# Nanobody design against an AlpA family regulator

The target is an AlpA family transcriptional regulator from Ruminobacter amylophilus.

Target sequence: MENINTGIGNIVTVNGKRYRVIFEEIKDEHLKRLLSIKEVCSIYGIPRTKIYNMIRTHAFPEGAVVKMEGRATKFNAEIVNDFFVNEY

Starting nanobody, numbered sequentially along the chain: QVKLEESGGGLVQAGGSLRLSCAASGSTSDLFYMGWFRQAPGKEREFVADISVSGGTTYYADSVKGRFTIYRDNYKNTVYLQMNSLKPEDTAVYYCNAVTEEDLTTYWGQGTQVTVSS

Here is the predicted structure of the unmutated complex.
Amino acid sequence: MENINTGIGNIVTVNGKRYRVIFEEIKDEHLKRLLSIKEVCSIYGIPRTKIYNMIRTHAFPEGAVVKMEGRATKFNAEIVNDFFVNEY
Amino acid sequence: QVKLEESGGGLVQAGGSLRLSCAASGSTSDLFYMGWFRQAPGKEREFVADISVSGGTTYYADSVKGRFTIYRDNYKNTVYLQMNSLKPEDTAVYYCNAVTEEDLTTYWGQGTQVTVSS
């Protein structure tokens, strides 16, 4: 969640017009999204074999990998993004 | 859509050997990896070994390296786990597992008991 409040007036000028900006907190639950293996591979440029190796070796943070027998494996988008951006 | 049938478990004395087998049937054309996990009483299920369906690349848990060998029948969807130099701490239910390539769907076998007596 990006902080865009400068703390002064909350007024911005765009093309000569002034706007009052209202900030609304977006809770993490509202931003929850599950990614497929195809999406993870595409977004981060990582091959399936490497993702599977990371699952096998428990390299992902807790809660990142969502598995149920007989169902497609999914990935918590927020947790996976934070991991690949900050820790990978 | 994928059925896994395990066999080969049993009772063996420490230092002995067993070979586990797992046959996959059903919709097997998308299989990515086949392998083995195990679960001892009061413990979480842990990875033992797996093998890629394409290319035959193997991976082993540190606790079994040098003692266990995983291999696959080249013309059918059957994997084997050759377990040598067995120790009492290898006692567990061994589960075959298979993972698909498209979406990493995971299937499990029923489990086969391996008991290693001292």
């Amino acid at each position: 969640m990006e902080n865009i409040n400068t703390g002064i007036g909350n007024i911005v000028t765009v093309n000569g017009k002034r706007y009052r900006v209202i900030f609304e907190e977006i809770k993490d639950e509202h931003l929850k999204r599950l990614l497929s293996i195809k999406e993870v591979c595409s977004i981060y440029g990582i091959p399936r074999t490497k993702i599977y190796n990371m699952i096998r070796t428990h390299a992902f943070p807790e809660g990142a990998v969502v598995k149920m027998e007989g169902r497609a494996t999914k990935f918590n988008a927020e947790i996976v993004n934070d991991f690949f951006v900050n820790e990978y | 859509q994928v059925k896994l049938e395990e066999s080969g478990g049993g009772l063996v004395q420490a230092g002995g050997s067993l070979r586990l087998s797992c046959a996959a049937s059903g919709s097997t054309s998308d299989l990515f990896y086949m392998g083995w996990f195990r679960q001892a009483p009061g413990k979480e299920r842990e990875f033992v070994a797996d093998i890629s369906v394409s290319g035959g690349t193997t991976y082993y848990a540190d606790s079994v390296k040098g003692r266990f060998t995983i291999y696959r029948d080249n013309y059918k969807n059957t994997v084997y786990l050759q377990m040598n130099s067995l120790k009492p701490e290898d006692t567990a239910v061994y589960y075959c597992n298979a993972v698909t390539e498209e979406d990493l769907t995971t299937y499990w076998g029923q489990g086969t008991q391996v008991t290693v007596s001292s």

All structures and binding changes here are a model's predictions, not measurements.

## Where the binder meets loop and helix

Problem: How does T106D, in the binder's CDR3, compare with the starting design?

Solution: It scores above the start and becomes the template, the design that later mutations build on. Like threonine, D106 makes a backbone hydrogen bond with the target's loop residue G70, but it also packs against target K67 and forms a salt bridge with it. That charge pairing probably outweighs the lost contact between binder Y107 and G70.

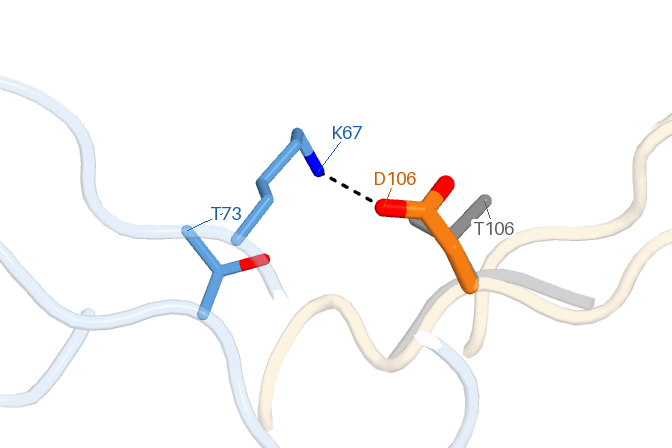
T106D near target K67 and T73, with the old side chain gray, the new one orange and target residues blue. In every panel, a dashed line is a polar contact in that particular model; the text follows the consensus of the predictions, so the two can differ.

Problem: What follows from F32L+Y59T, in CDR1 and CDR2?

Solution: The design falls far below the template in the prediction. F32 normally packs on target R48 and T49, and Y59 on R56 and T57, all helical residues. With both rings gone, the model cannot place the binder reliably, and neither mutation can be singled out.

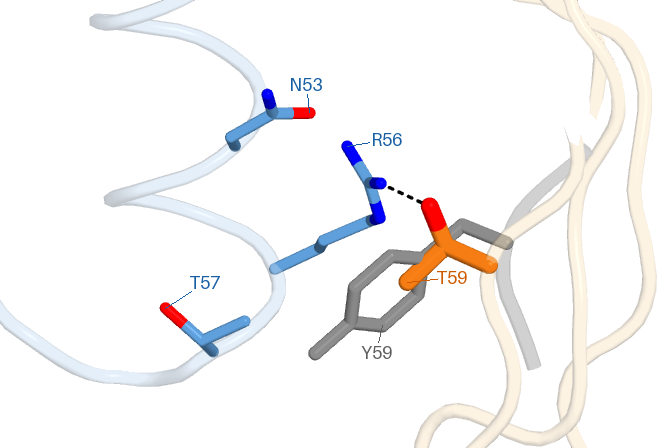
Y59T with target N53, R56 and T57.

Problem: How does the CDR3 pair E101R+L104F fare?

Solution: It comes out ahead in the prediction and is the new template. R101 keeps the backbone hydrogen bond to target R48 and adds packing there. Where L104 packed only on target I37, F104 also reaches R48, I51, Y52 and I55, a largely hydrophobic patch suited to a ring, while still bonding to T73. Binder D106 packs less on K67 but retains its salt bridge. The two mutations' shares cannot be separated from this design.

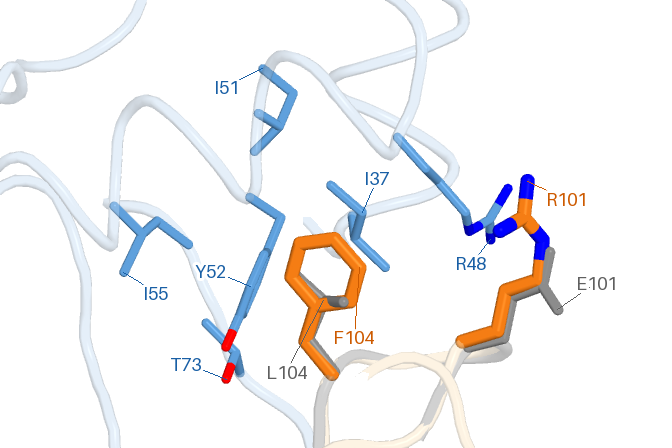
L104F and E101R among target I37, R48, I51, Y52, I55 and T73.

Problem: What does R101K+T105G do in the same loop?

Solution: This design scores far below the template, although binder Y59 picks up contact with target T57. K101 meets target R48 just as arginine does. G105, however, only grazes R71, whereas threonine packs on both G70 and R71 of the target. Lost packing and a floppier CDR3 are plausible causes, but the lysine may contribute.

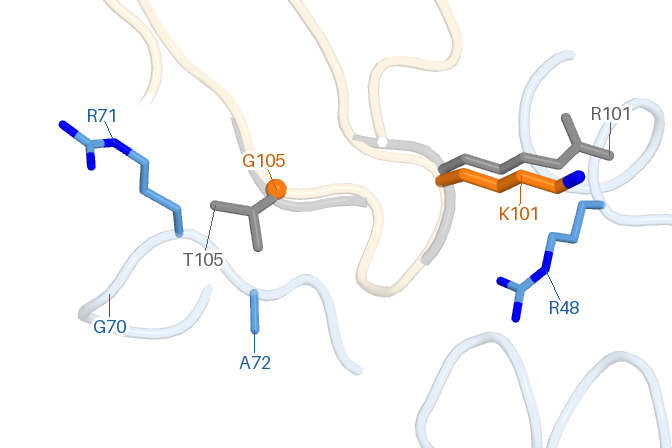
T105G and R101K beside target R48, G70, R71 and A72.

## Around the target's Y52

Problem: How does Y33L+V99Y, spanning CDR1 and CDR3, compare?

Solution: It comes out far behind in the prediction. Binder Y33 and V99 both pack on target Y52, and shrinking one while enlarging the other leaves no dependable binding arrangement. Either could be responsible.

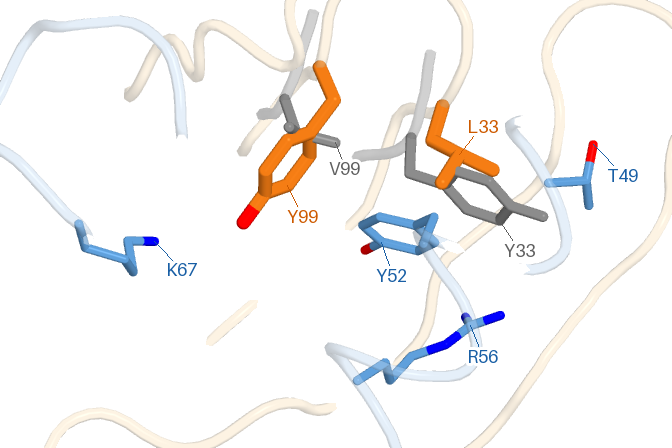
Y33L and V99Y with target T49, Y52, R56 and K67.

Problem: What is the effect of F32W in CDR1?

Solution: The score drops far below the template's. Tryptophan touches the same target residues that phenylalanine does by now: R48, T49 and Y52. The contacts therefore do not explain the loss, though the larger ring may fit less comfortably.

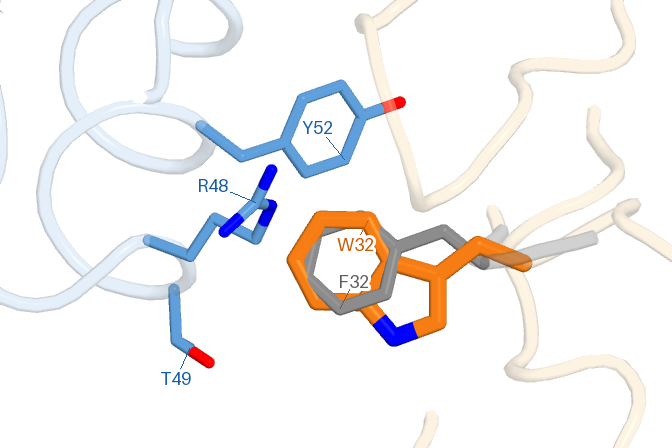
F32W beside target R48, T49 and Y52.

Problem: What happens when F104Y adds a hydroxyl to the CDR3 ring?

Solution: The design lands far behind in the prediction, with its placement on the target uncertain. F104 sits among target I37, I51, Y52 and I55, where a hydroxyl may lack either room or a hydrogen-bonding partner.

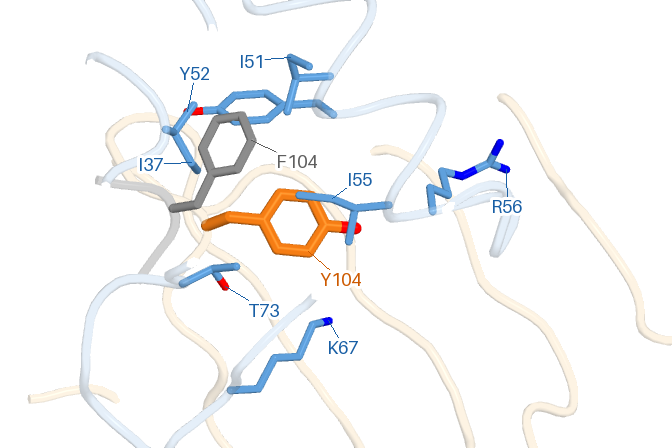
F104Y amid target I37, I51, Y52, I55, R56, K67 and T73.

Problem: How does V99Y fare by itself?

Solution: It scores far below the template, and again no reliable complex emerges. This mutation alone is enough to produce the outcome seen with Y33L+V99Y, so the effect of Y33L remains unknown. The space valine occupies against target Y52 seems too tight for tyrosine.

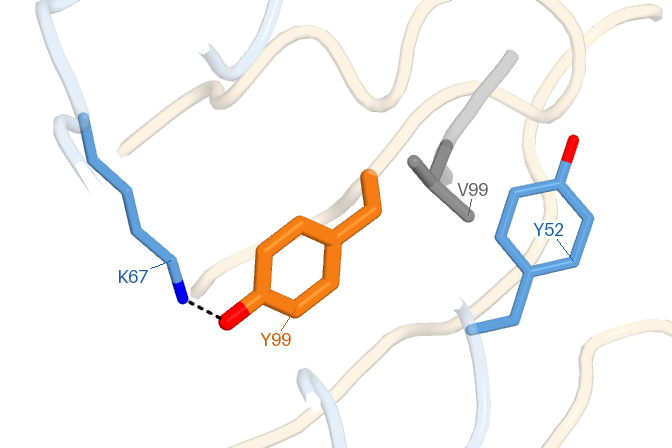
V99Y near target Y52 and K67.

Problem: What comes of F104Q+D106W in CDR3?

Solution: The pair comes out behind in the prediction. Q104 hydrogen-bonds to the backbone of target R48 and still packs on I37 and Y52, but loses I51 and I55. W106 packs on target Y52, I55 and K67, yet cannot form the salt bridge. The new contacts, including some by binder D50 and Y107, apparently do not repay those losses.

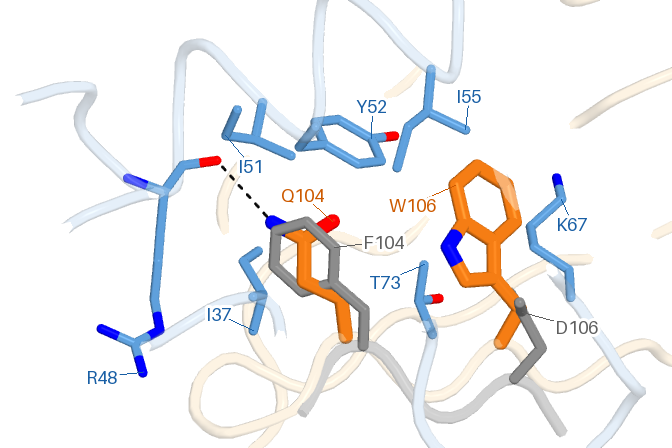
F104Q and D106W with target I37, R48, I51, Y52, I55, K67 and T73.

Problem: Where does V99I, one carbon larger, stand?

Solution: It scores above the template and replaces it. I99 packs on target Y52, as valine did, and the visible gains lie elsewhere. Binder D50 packs on Y52, Y59 touches target T57, and F104 adds a backbone-to-backbone hydrogen bond with target T73. A little extra bulk may settle the interface without the crowding suspected for tyrosine.

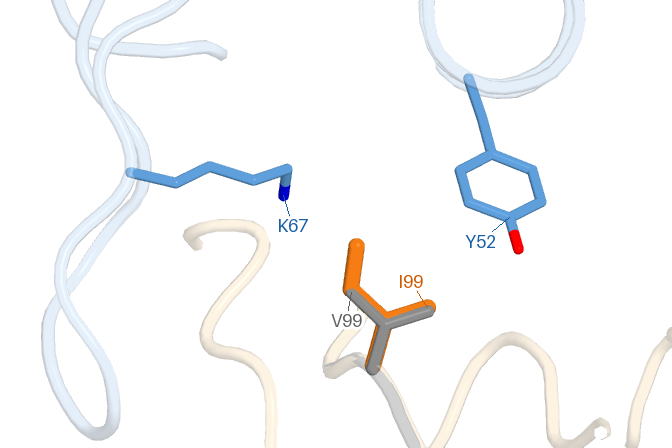
V99I near target Y52 and K67.

## CDR3 and CDR1 against the target

Problem: What does D103L change in CDR3?

Solution: The design scores level with the template, which is kept. Leucine, like aspartate, packs on target A72 and pairs its backbone with T73. The negative charge appears dispensable.

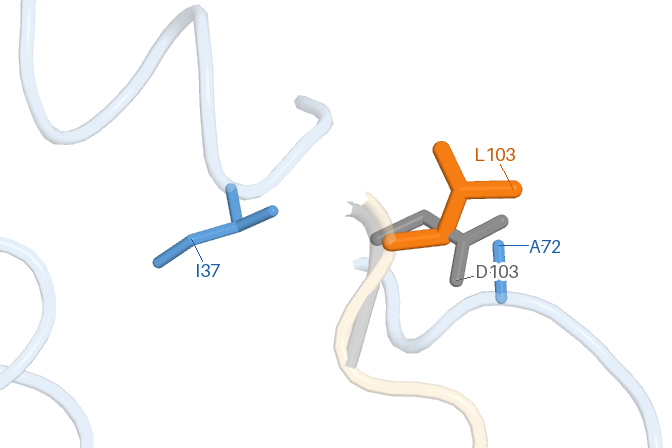
D103L with target I37 and A72.

Problem: What happens when F104L restores the starting residue?

Solution: It comes out behind in the prediction. Leucine packs only on target I37, giving up R48, I51, Y52 and I55 and one of the hydrogen bonds to T73. Binder D50 also stops packing on target Y52 and R56. Because R101 is still present, this shows that the phenylalanine contributes in its own right.

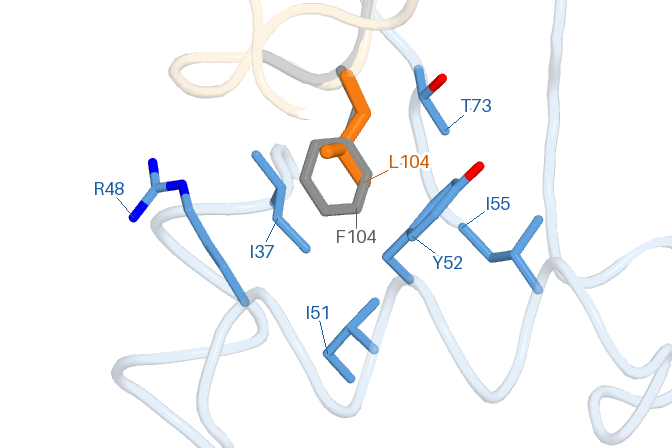
F104L among target I37, R48, I51, Y52, I55 and T73.

Problem: How does F32A in CDR1 fare?

Solution: It scores far below the template. Alanine makes no lasting contact where the ring covered target R48, T49 and Y52. Binder R101 also loses its packing on R48, and F104 a backbone bond to T73, suggesting that F32 helps seat CDR3. With tryptophan also disfavored, the site seems to select for size and shape.

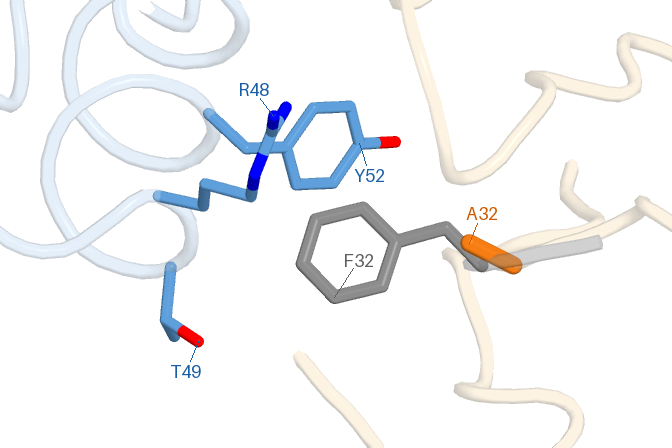
F32A beside target R48, T49 and Y52.

Problem: What does an aromatic side chain do in D103Y?

Solution: The prediction is essentially unchanged, and the template stays. Packing on target A72 and the backbone bond to T73 both persist. Three very different side chains score alike, so this position probably works mainly through its backbone.

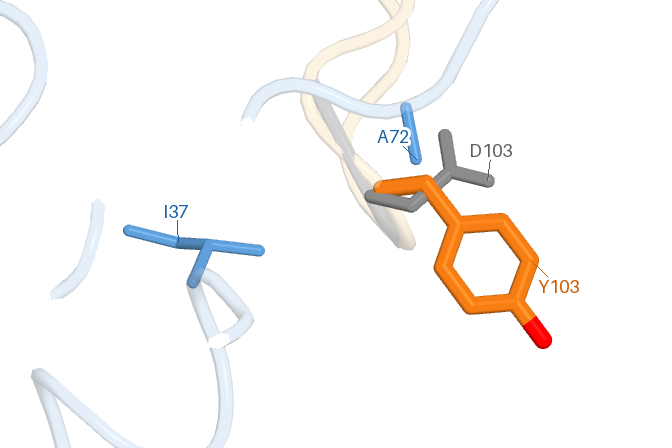
D103Y with target I37 and A72.

## Along the target's K67–T73 loop and nearby helices

Problem: How does D106S in CDR3 compare?

Solution: Serine puts the design far behind in the prediction. The backbone bond to target G70 survives, but the salt bridge to K67 disappears, as does one bond between binder F104 and target T73. A short, neutral side chain seems a poor substitute for the carboxylate.

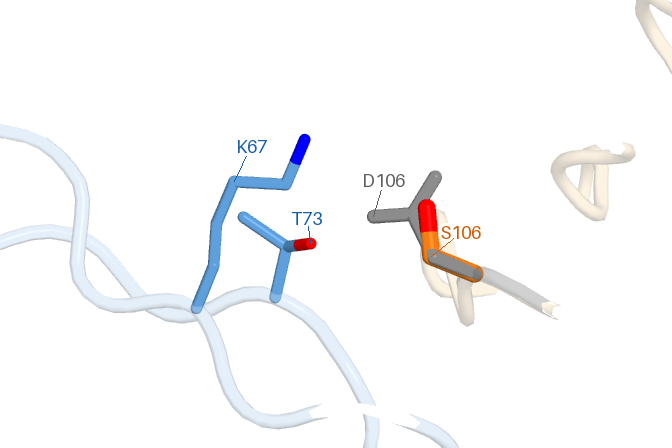
D106S near target K67 and T73.

Problem: What follows from R101T+F104I in CDR3?

Solution: Together they score far below the template. T101 keeps its backbone bond to target R48 but no longer packs there. I104 touches target I37, Y52 and T73 while missing R48, I51 and I55, and binder F32 and D50 lose their packing on Y52. Thinner coverage of the helix is a likely cause, shared in unknown proportion between the mutations.

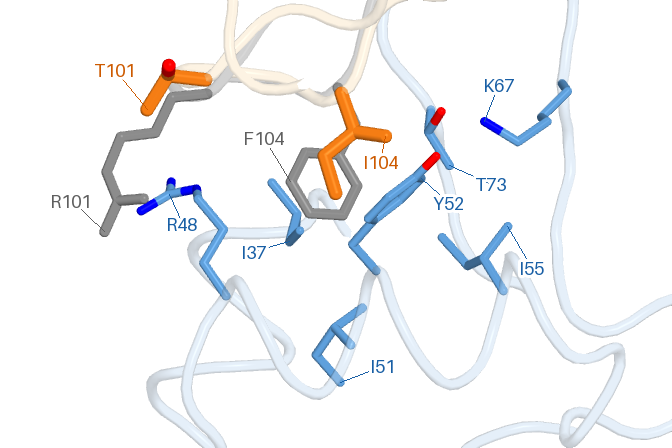
F104I and R101T amid target I37, R48, I51, Y52, I55, K67 and T73.

Problem: How does Y33F+T105S, in CDR1 and CDR3, fare?

Solution: It comes out far behind in the prediction. F33 still packs on target Y52, while S105 trades threonine's packing on G70 and R71 for hydrogen bonds to the target backbone at R71 and A72. Binder F32 and D50 lose packing on Y52, and Y59 on T57. Either the missing hydroxyl at 33 or the missing methyl at 105 could be responsible.

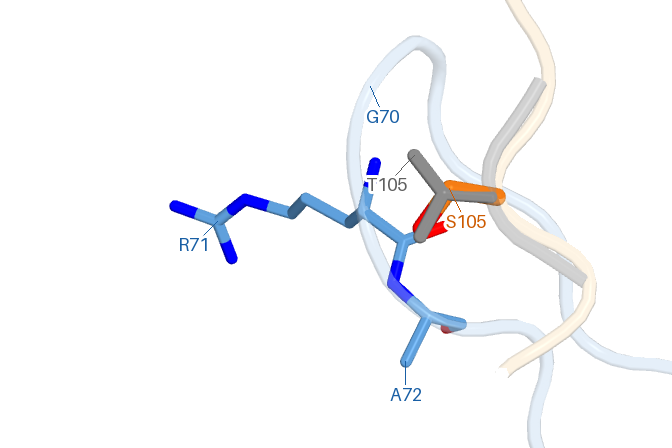
T105S beside target G70, R71 and A72.

Problem: What happens when D106N swaps the acid for an amide?

Solution: The design scores below the template. Asparagine has nearly the same shape and keeps the backbone bond to target G70, but forms no salt bridge with K67. This is the clearest sign that the charge itself matters.

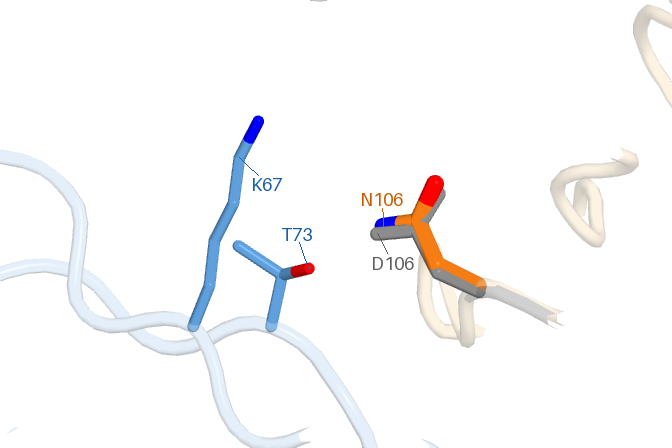
D106N near target K67 and T73.

## What this target wants from a binder

The best design carries V99I+E101R+L104F+T106D and scores far above the start, with a confidently predicted interface.

Its sequence: QVKLEESGGGLVQAGGSLRLSCAASGSTSDLFYMGWFRQAPGKEREFVADISVSGGTTYYADSVKGRFTIYRDNYKNTVYLQMNSLKPEDTAVYYCNAITREDFTDYWGQGTQVTVSS

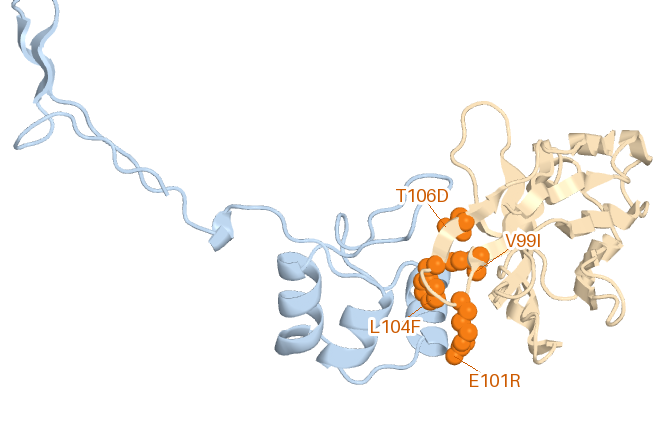
The whole final complex, with the target pale blue, the binder pale orange and side chains that differ from the start as orange spheres.

The predictions favor phenylalanine at binder position 104, filling the patch around target I37, I51, Y52 and I55, and a negative charge at 106, facing target K67. They also favor phenylalanine at 32, over target R48, T49 and Y52, and a branched aliphatic residue at 99, preferably isoleucine, against Y52. Position 103 tolerates varied side chains while its backbone pairs with target T73.

Binder Y33, Y59, R101 and T105 are sensible to keep, although each is changed only in combination. Binder D50, which hydrogen-bonds to target Y52 and forms a salt bridge with R56, goes untested, as do the framework contacts of F47 and W108.

The predictions disfavor tyrosine at 99 or 104, leucine at 104, tryptophan or alanine at 32, and neutral residues at 106.